Editing a nanobody against a bacterial 2'-5' RNA ligase family protein

Target sequence: MDQLSALACQSVMACTLPPHITLYSEPLDGAPDASQEQVIDRLQKLADCRQPVQLWPKAIEATRIYTQSLVLRFNTGARAELFPWFIQLRQRSASDCGYRLDPHLSLLYCQDTLERRQELAQRLPLPEGPLLFHRISAVTHPLTINGPADIAACFTIHTCSLS

Starting nanobody (VHH, 124 residues): QVQLQESGGGLVQAGGSLRLSCAASGRISDSYVMGWFRQAPGKEREFVATVDWDDGYTVYADFVKGRFTLSRDNAKNMVYLQMNSLKPEDTAVYYCGAVDFDDDDEDGTNEDYWGQGTQVTVSS

Backbone model:
Amino acid sequence: MDQLSALACQSVMACTLPPHITLYSEPLDGAPDASQEQVIDRLQKLADCRQPVQLWPKAIEATRIYTQSLVLRFNTGARAELFPWFIQLRQRSASDCGYRLDPHLSLLYCQDTLERRQELAQRLPLPEGPLLFHRISAVTHPLTINGPADIAACFTIHTCSLS
Amino acid sequence: QVQLQESGGGLVQAGGSLRLSCAASGRISDSYVMGWFRQAPGKEREFVATVDWDDGYTVYADFVKGRFTLSRDNAKNMVYLQMNSLKPEDTAVYYCGAVDFDDDDEDGTNEDYWGQGTQVTVSS
Repeated sequence: MDQLSALACQSVMACTLPPHITLYSEPLDGAPDASQEQVIDRLQKLADCRQPVQLWPKAIEATRIYTQSLVLRFNTGARAELFPWFIQLRQRSASDCGYRLDPHLSLLYCQDTLERRQELAQRLPLPEGPLLFHRISAVTHPLTINGPADIAACFTIHTCSLS
Repeated sequence: QVQLQESGGGLVQAGGSLRLSCAASGRISDSYVMGWFRQAPGKEREFVATVDWDDGYTVYADFVKGRFTLSRDNAKNMVYLQMNSLKPEDTAVYYCGAVDFDDDDEDGTNEDYWGQGTQVTVSS
């Protein structure tokens, strides 16, 4: 089932999936019967009230999940920074999907073994922070992303700049 | 499991002050983030201020920075919002909200809790 996700994105060139934090995700079919115009309007209203998101790196981790092959984790302050986004997006959702906010930024997608990913994670320097996310995007994507073809199926509906 | 009760709302003149309180009944741990939101008639609910229960890290909405101060009392499970220099556009129902980011209990859920709200009315 395709998903509708709200992402906080770093200030990068327009591309399908720039470096980002997922703020909320829900089944596309479970979203309100909203046109793309309604998605855009709600995203813009949410963005108009907000400054760029600032998060402080904590650790680099490897996981078995392709979209989290190598991830950057953040300090506890990330929860307080993201909570307003998360909860307002959740309150607008028609679906009680149970999305769990898990602040992380994917550094690399790869299909190497977990052991090789862990070795690389230990060698990468932790960014000295903070990281700034100047954009908020609404994106549709497959529920399961296991490789480059699934990444290519992602589609950005709209992106808002944060002041 | 957690119930939130706001108090301290009321009618105040522009330029005045109010202090809102949110009492949490039940167990509040360091996995929680709590905060204040408000909603005026015909408008969407908007973020006012949040605090991470673990370390007290606090975030404010831009429109209220400098006028409102969030504080907490861990021992009493209380969150406060001191509102100074109130303006008529601050008129709204103020809601206390909380989310449990149960990172320590594996596979925990992000359950959210809300109070009934407290009316703040700022007269010109």

The target was a bacterial 2'-5' RNA ligase family protein, or possibly one domain of it. The site centred on its helical stretch from Thr76 to Arg90 and took in loop residues Gln51, Arg100 and Leu101. The starting binder met it with all three CDR loops and part of its framework. Numbering is sequential along each chain and follows no antibody scheme. All structures and binding effects were computed, not measured.

Asp55Asn + Val99Thr + Phe101Arg yielded a binder predicted to grip the target far less firmly than the starting design. Before the edits, Asp55 in CDR2 hydrogen-bonded to target Thr76. In CDR3, Val99 lay against target Phe83, and Phe101 against target Arg79 and Leu101. Afterwards the complex could not be modelled reliably, so new contacts could not be read. Making two hydrophobic residues polar and putting a positive charge near target Arg79 were plausible liabilities, but no single edit could be blamed.

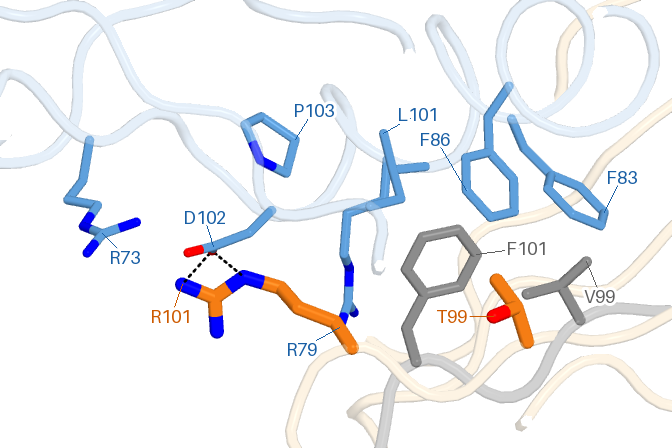
Phe101Arg and Val99Thr near target Arg79, Phe83, Phe86 and Leu101, with old side chains in gray, new ones in orange and target residues in blue. In every panel, a dashed line is a polar contact in that particular model; the text goes by what most predictions agree on, which may be fewer bonds.

With Val33Tyr, binding was expected to fall steeply relative to the starting design. The CDR1 valine had nestled against target Arg79, Ala80 and Phe83. Tyrosine lost Ala80, and the binder shifted. A few contacts formed elsewhere, but hydrogen bonds from binder Asp30, Arg45 and Thr50 to target Arg79, Gln88 and Ala80, respectively, disappeared. The ring was probably too large for this space against the helix.

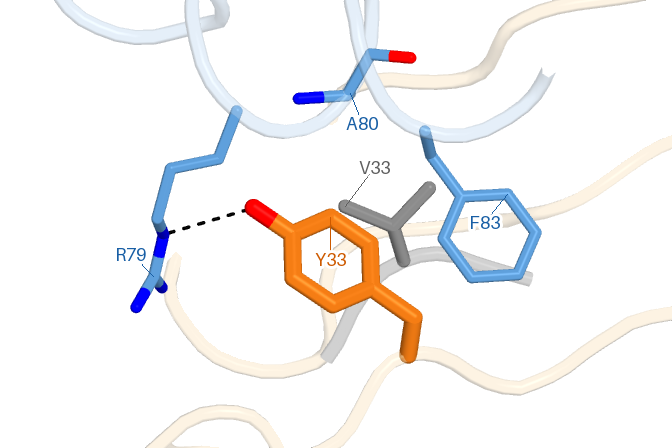
Val33Tyr beside target Arg79, Ala80 and Phe83.

Introducing Asp55Glu + Tyr57His + Thr109Pro brought an improvement in predicted binding. In CDR2, the longer Glu55 kept the hydrogen bond to target Thr76, reached the backbone of Thr76 and Gly77, and touched Asn75. His57 preserved the tyrosine's contacts with target Gly77 and Glu81, including the hydrogen bond to Glu81, and added Trp56. In CDR3, Pro109 rested on target Gly98, where threonine had made no lasting contact. Binder Asp52 and Asp54 also gained contacts with target Gly77 and Thr76, respectively. A closer CDR2 fit or a stiffer CDR3 might have helped, but the edits were not separated. All three were carried forward as the running best.

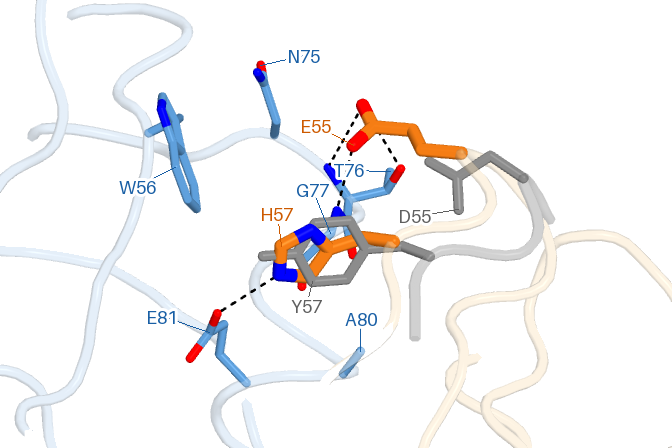
Tyr57His and Asp55Glu near target Trp56, Asn75, Thr76, Gly77 and Glu81.

For Glu106Asp, predicted affinity came out flat against the running best. This CDR3 residue only grazed target Arg100 at either length, so shortening it while keeping its charge apparently made little difference. The edit was dropped.

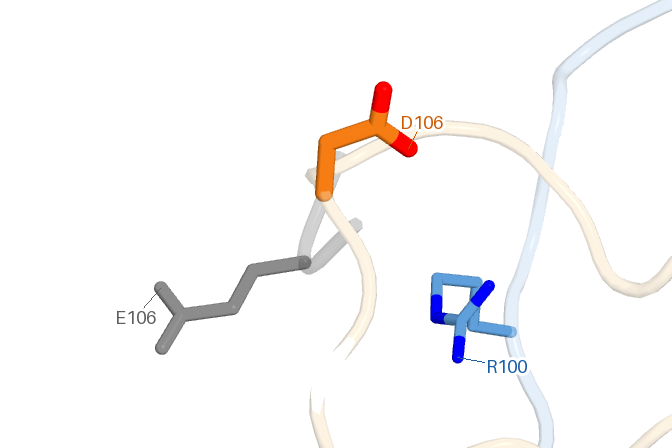
Glu106Asp with target Arg100.

Asp105Ser gave a binder predicted to hold the target about as firmly as the running best. Asp105, in CDR3, had a backbone hydrogen bond with target Arg100, whereas serine merely brushed that residue. Neither the bond nor the negative charge seemed important, and the edit was not kept.

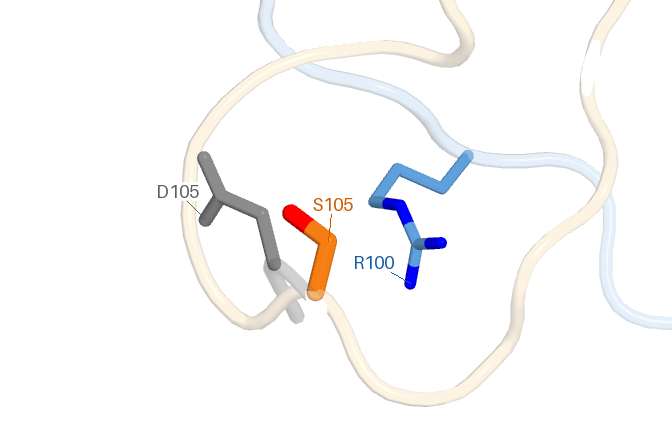
Asp105Ser with target Arg100.

With Gly108Ser in place, binding was expected to stay level with the running best. Both residues at this CDR3 position made a backbone hydrogen bond with target Arg100, and the added hydroxyl found no partner on the target. Glycine was retained.

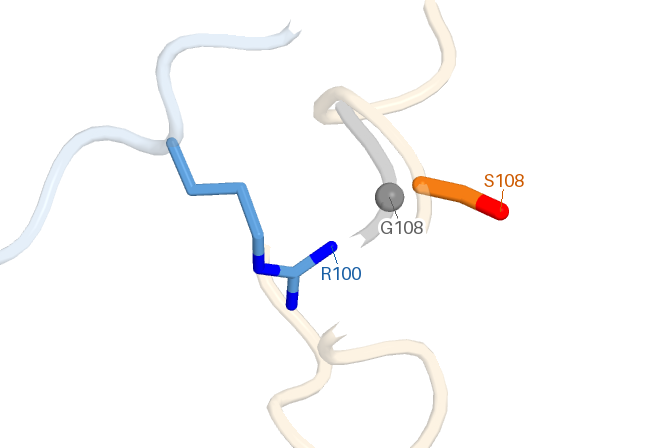
Gly108Ser with target Arg100.

Introducing Phe101Tyr produced no appreciable shift in predicted binding. The CDR3 ring lay against target Arg79 and Leu101 with or without the hydroxyl, suggesting that the shared aromatic surface did the work. Binder Glu106 gained a backbone hydrogen bond with target Arg100, to no evident benefit. Phenylalanine stayed.

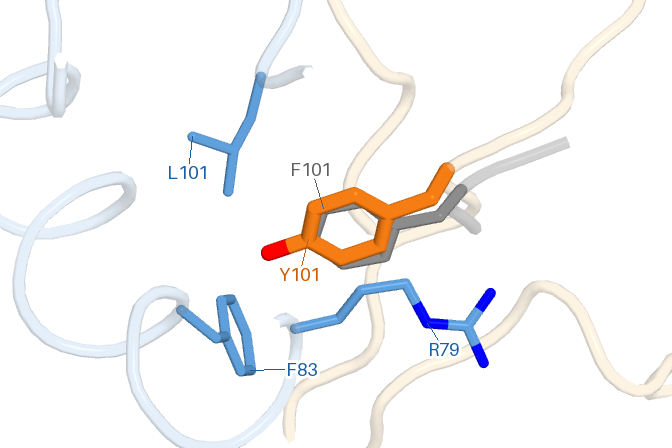
Phe101Tyr among target Arg79, Phe83 and Leu101.

For Asp112Glu, predicted affinity went up relative to the running best. Near the end of CDR3, aspartate had touched target Ile87 and formed a salt bridge with Arg90. Glutamate kept only the salt bridge. Framework residues Glu44 and Arg45 gained contacts with target Gln91, while binder Val33 and Thr50 lost target Phe83 and binder Glu55 lost a hydrogen bond to Thr76. The longer side chain may have let the binder settle differently while preserving the charge pair, though these mixed changes did not clearly explain the gain. The edit joined the running best.

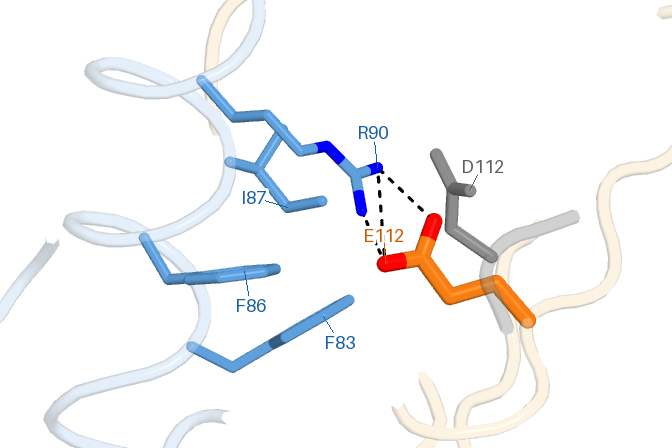
Asp112Glu near target Phe83, Phe86, Ile87 and Arg90.

Asp105Ser, tried on this updated background, yielded a binder whose predicted grip roughly matched the running best. Here the aspartate had no persistent target contact, and serine only skimmed target Arg100. Binder Asp30 lost its backbone hydrogen bond with target Arg79, and binder Asp52 lost its salt bridge to the same residue, without a clear penalty. The edit was again set aside.

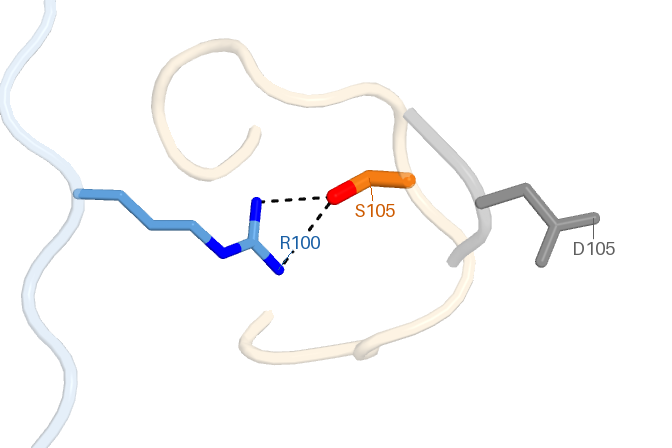
Asp105Ser with target Arg100, the old binder laid onto the new pose.

Once Val99Leu was made, binding was expected to increase over the running best. Valine had reached only target Phe83, while leucine spanned Phe83 and Phe86. Binder Val33 and Thr50 regained Phe83, and binder Phe101 picked up target Pro103. The larger aliphatic side chain probably filled this hydrophobic patch better, outweighing the loss of binder Asp52's salt bridge to target Arg79 and binder Asp54's hydrogen bond to target Thr76. Leu99 was carried forward.

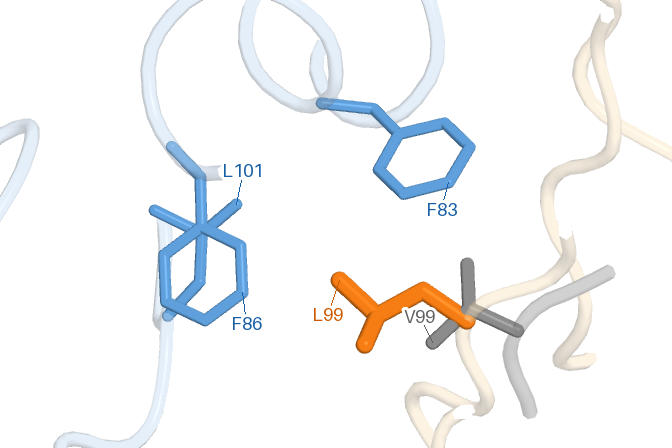
Val99Leu beside target Phe83, Phe86 and Leu101.

Introducing Asp52Trp led to a large decline in predicted binding. The CDR2 aspartate had sat against target Thr76 and Gly77, hydrogen-bonding to Thr76. Tryptophan also bonded to Thr76 but traded Gly77 for Arg79. Although binder Glu55 recovered a hydrogen bond to Thr76, binder Asp30 and Phe47 lost backbone hydrogen bonds with target Arg79 and Gln88, and binder Thr50 lost its packing against Ala80. The bulky indole probably disturbed the fit along the helix, and removing a negative charge near Arg79 may have added to the cost. Aspartate remained.

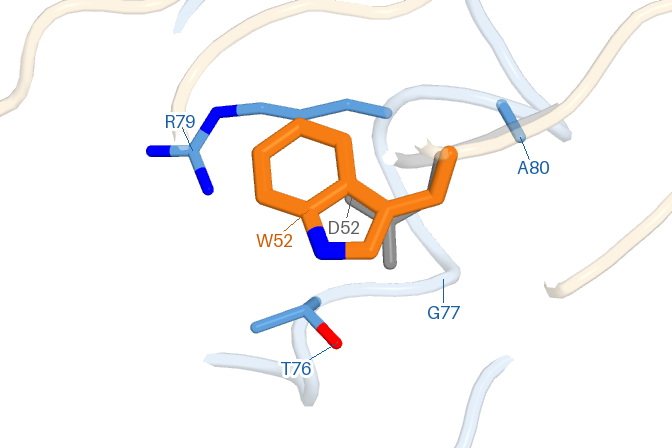
Asp52Trp among target Thr76, Gly77, Arg79 and Ala80.

For Pro109Leu, predicted affinity was essentially unchanged from the running best. Leucine extended the proline's contact with target Gly98 to Tyr99 and Arg100. Binder Asp103 gained a salt bridge to Arg100, while binder Phe47 lost its backbone hydrogen bond with target Gln88. More contact with this target loop brought no net benefit, so proline was kept.

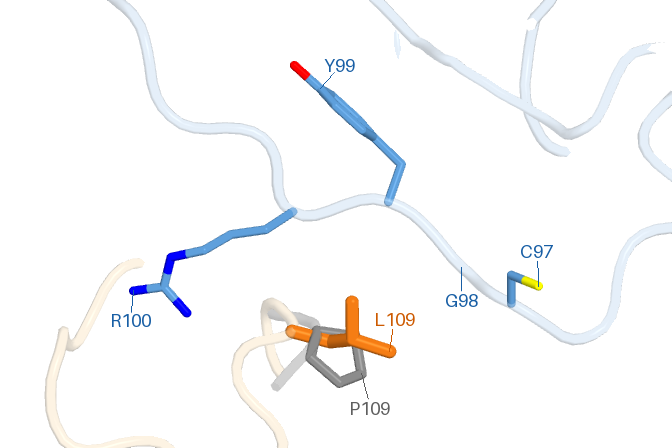
Pro109Leu alongside target Gly98, Tyr99 and Arg100.

Asp30Asn made a binder predicted to grip just as firmly as the running best. This CDR1 position kept its backbone hydrogen bond with target Arg79, which evidently did not need the side-chain charge. A new salt bridge between binder Glu44 and target Arg42 gave no clear advantage, and the edit was not adopted.

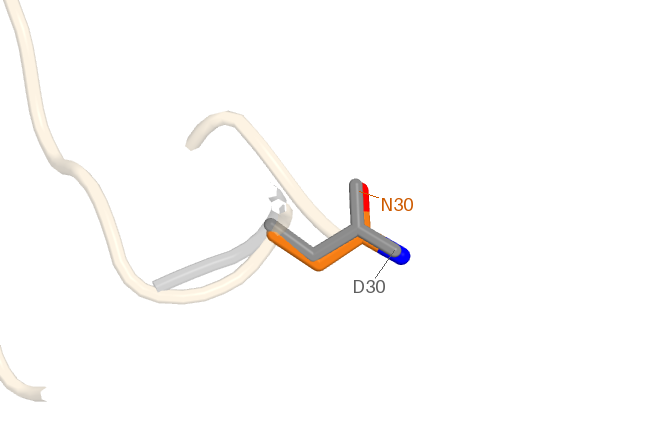
Asp30Asn, with no target residue close enough to be drawn.

With Glu106Thr, binding was expected to remain level with the running best. Threonine, like glutamate and aspartate before it, made only glancing contact with target Arg100. The position appeared not to need an acid, and the running best stood.

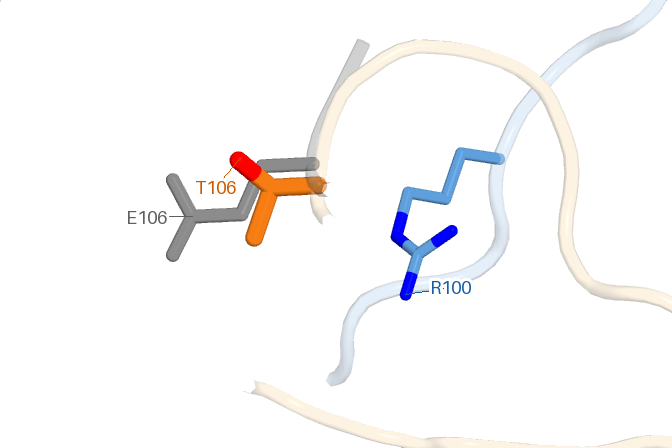
Glu106Thr with target Arg100.

Introducing Gly108Met left predicted binding about where it was. The backbone hydrogen bond with target Arg100 survived, as it had with serine, and the long side chain added no contact. Binder Phe47 lost its backbone hydrogen bond with target Gln88 at no clear cost. This edit was also left out.

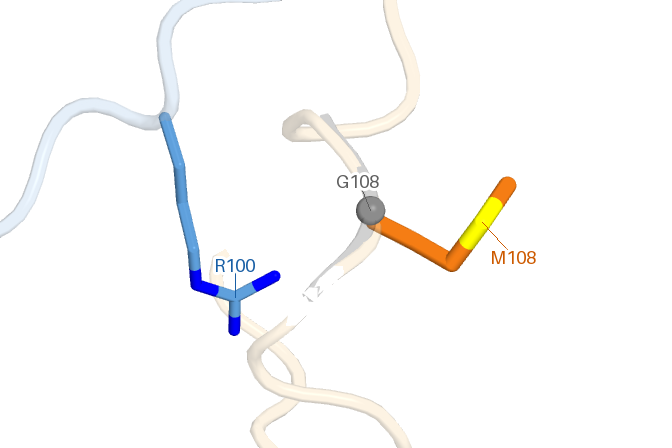
Gly108Met with target Arg100.

The best design overall was Asp55Glu + Tyr57His + Val99Leu + Thr109Pro + Asp112Glu. It had a confidently modelled interface and was predicted to bind far better than the start.

Final sequence: QVQLQESGGGLVQAGGSLRLSCAASGRISDSYVMGWFRQAPGKEREFVATVDWDEGHTVYADFVKGRFTLSRDNAKNMVYLQMNSLKPEDTAVYYCGALDFDDDDEDGPNEEYWGQGTQVTVSS

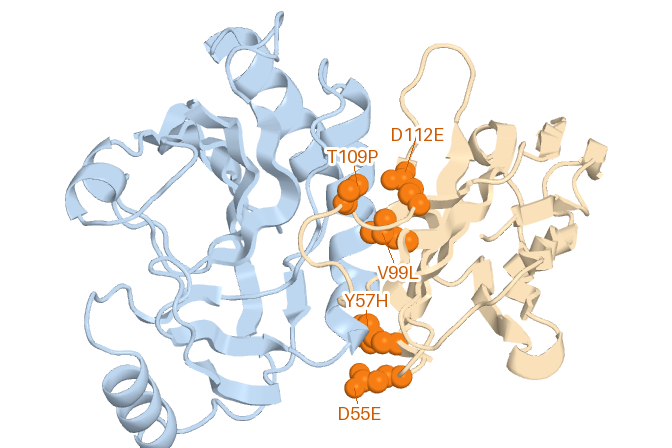
The whole final complex, with the target in pale blue, the binder in pale orange and side chains that differ from the start as orange spheres.

The predictions favored a close hydrophobic fit over target Phe83, Pro84, Phe86 and Ile87. Leucine suited binder position 99 better than valine, and was joined on this patch by Val33, Thr50 and framework residues Phe37, Phe47 and Trp114. At binder position 101, phenylalanine and tyrosine served equally against target Arg79 and Leu101.

Around that core, the models favored glutamate over aspartate at binder position 112, opposite target Arg90. They also favored polar CDR2 residues facing target Asn75 to Glu81: Asp52, Glu55 and His57, the last two supported only as a set with Pro109. Binder positions 30, 105, 106 and 108 made backbone or marginal contacts and tolerated every replacement tried, and extra contacts with target Arg100 did not raise predicted affinity. The changes to avoid were bulky aromatics at binder positions 33 and 52 and the combination Asp55Asn + Val99Thr + Phe101Arg.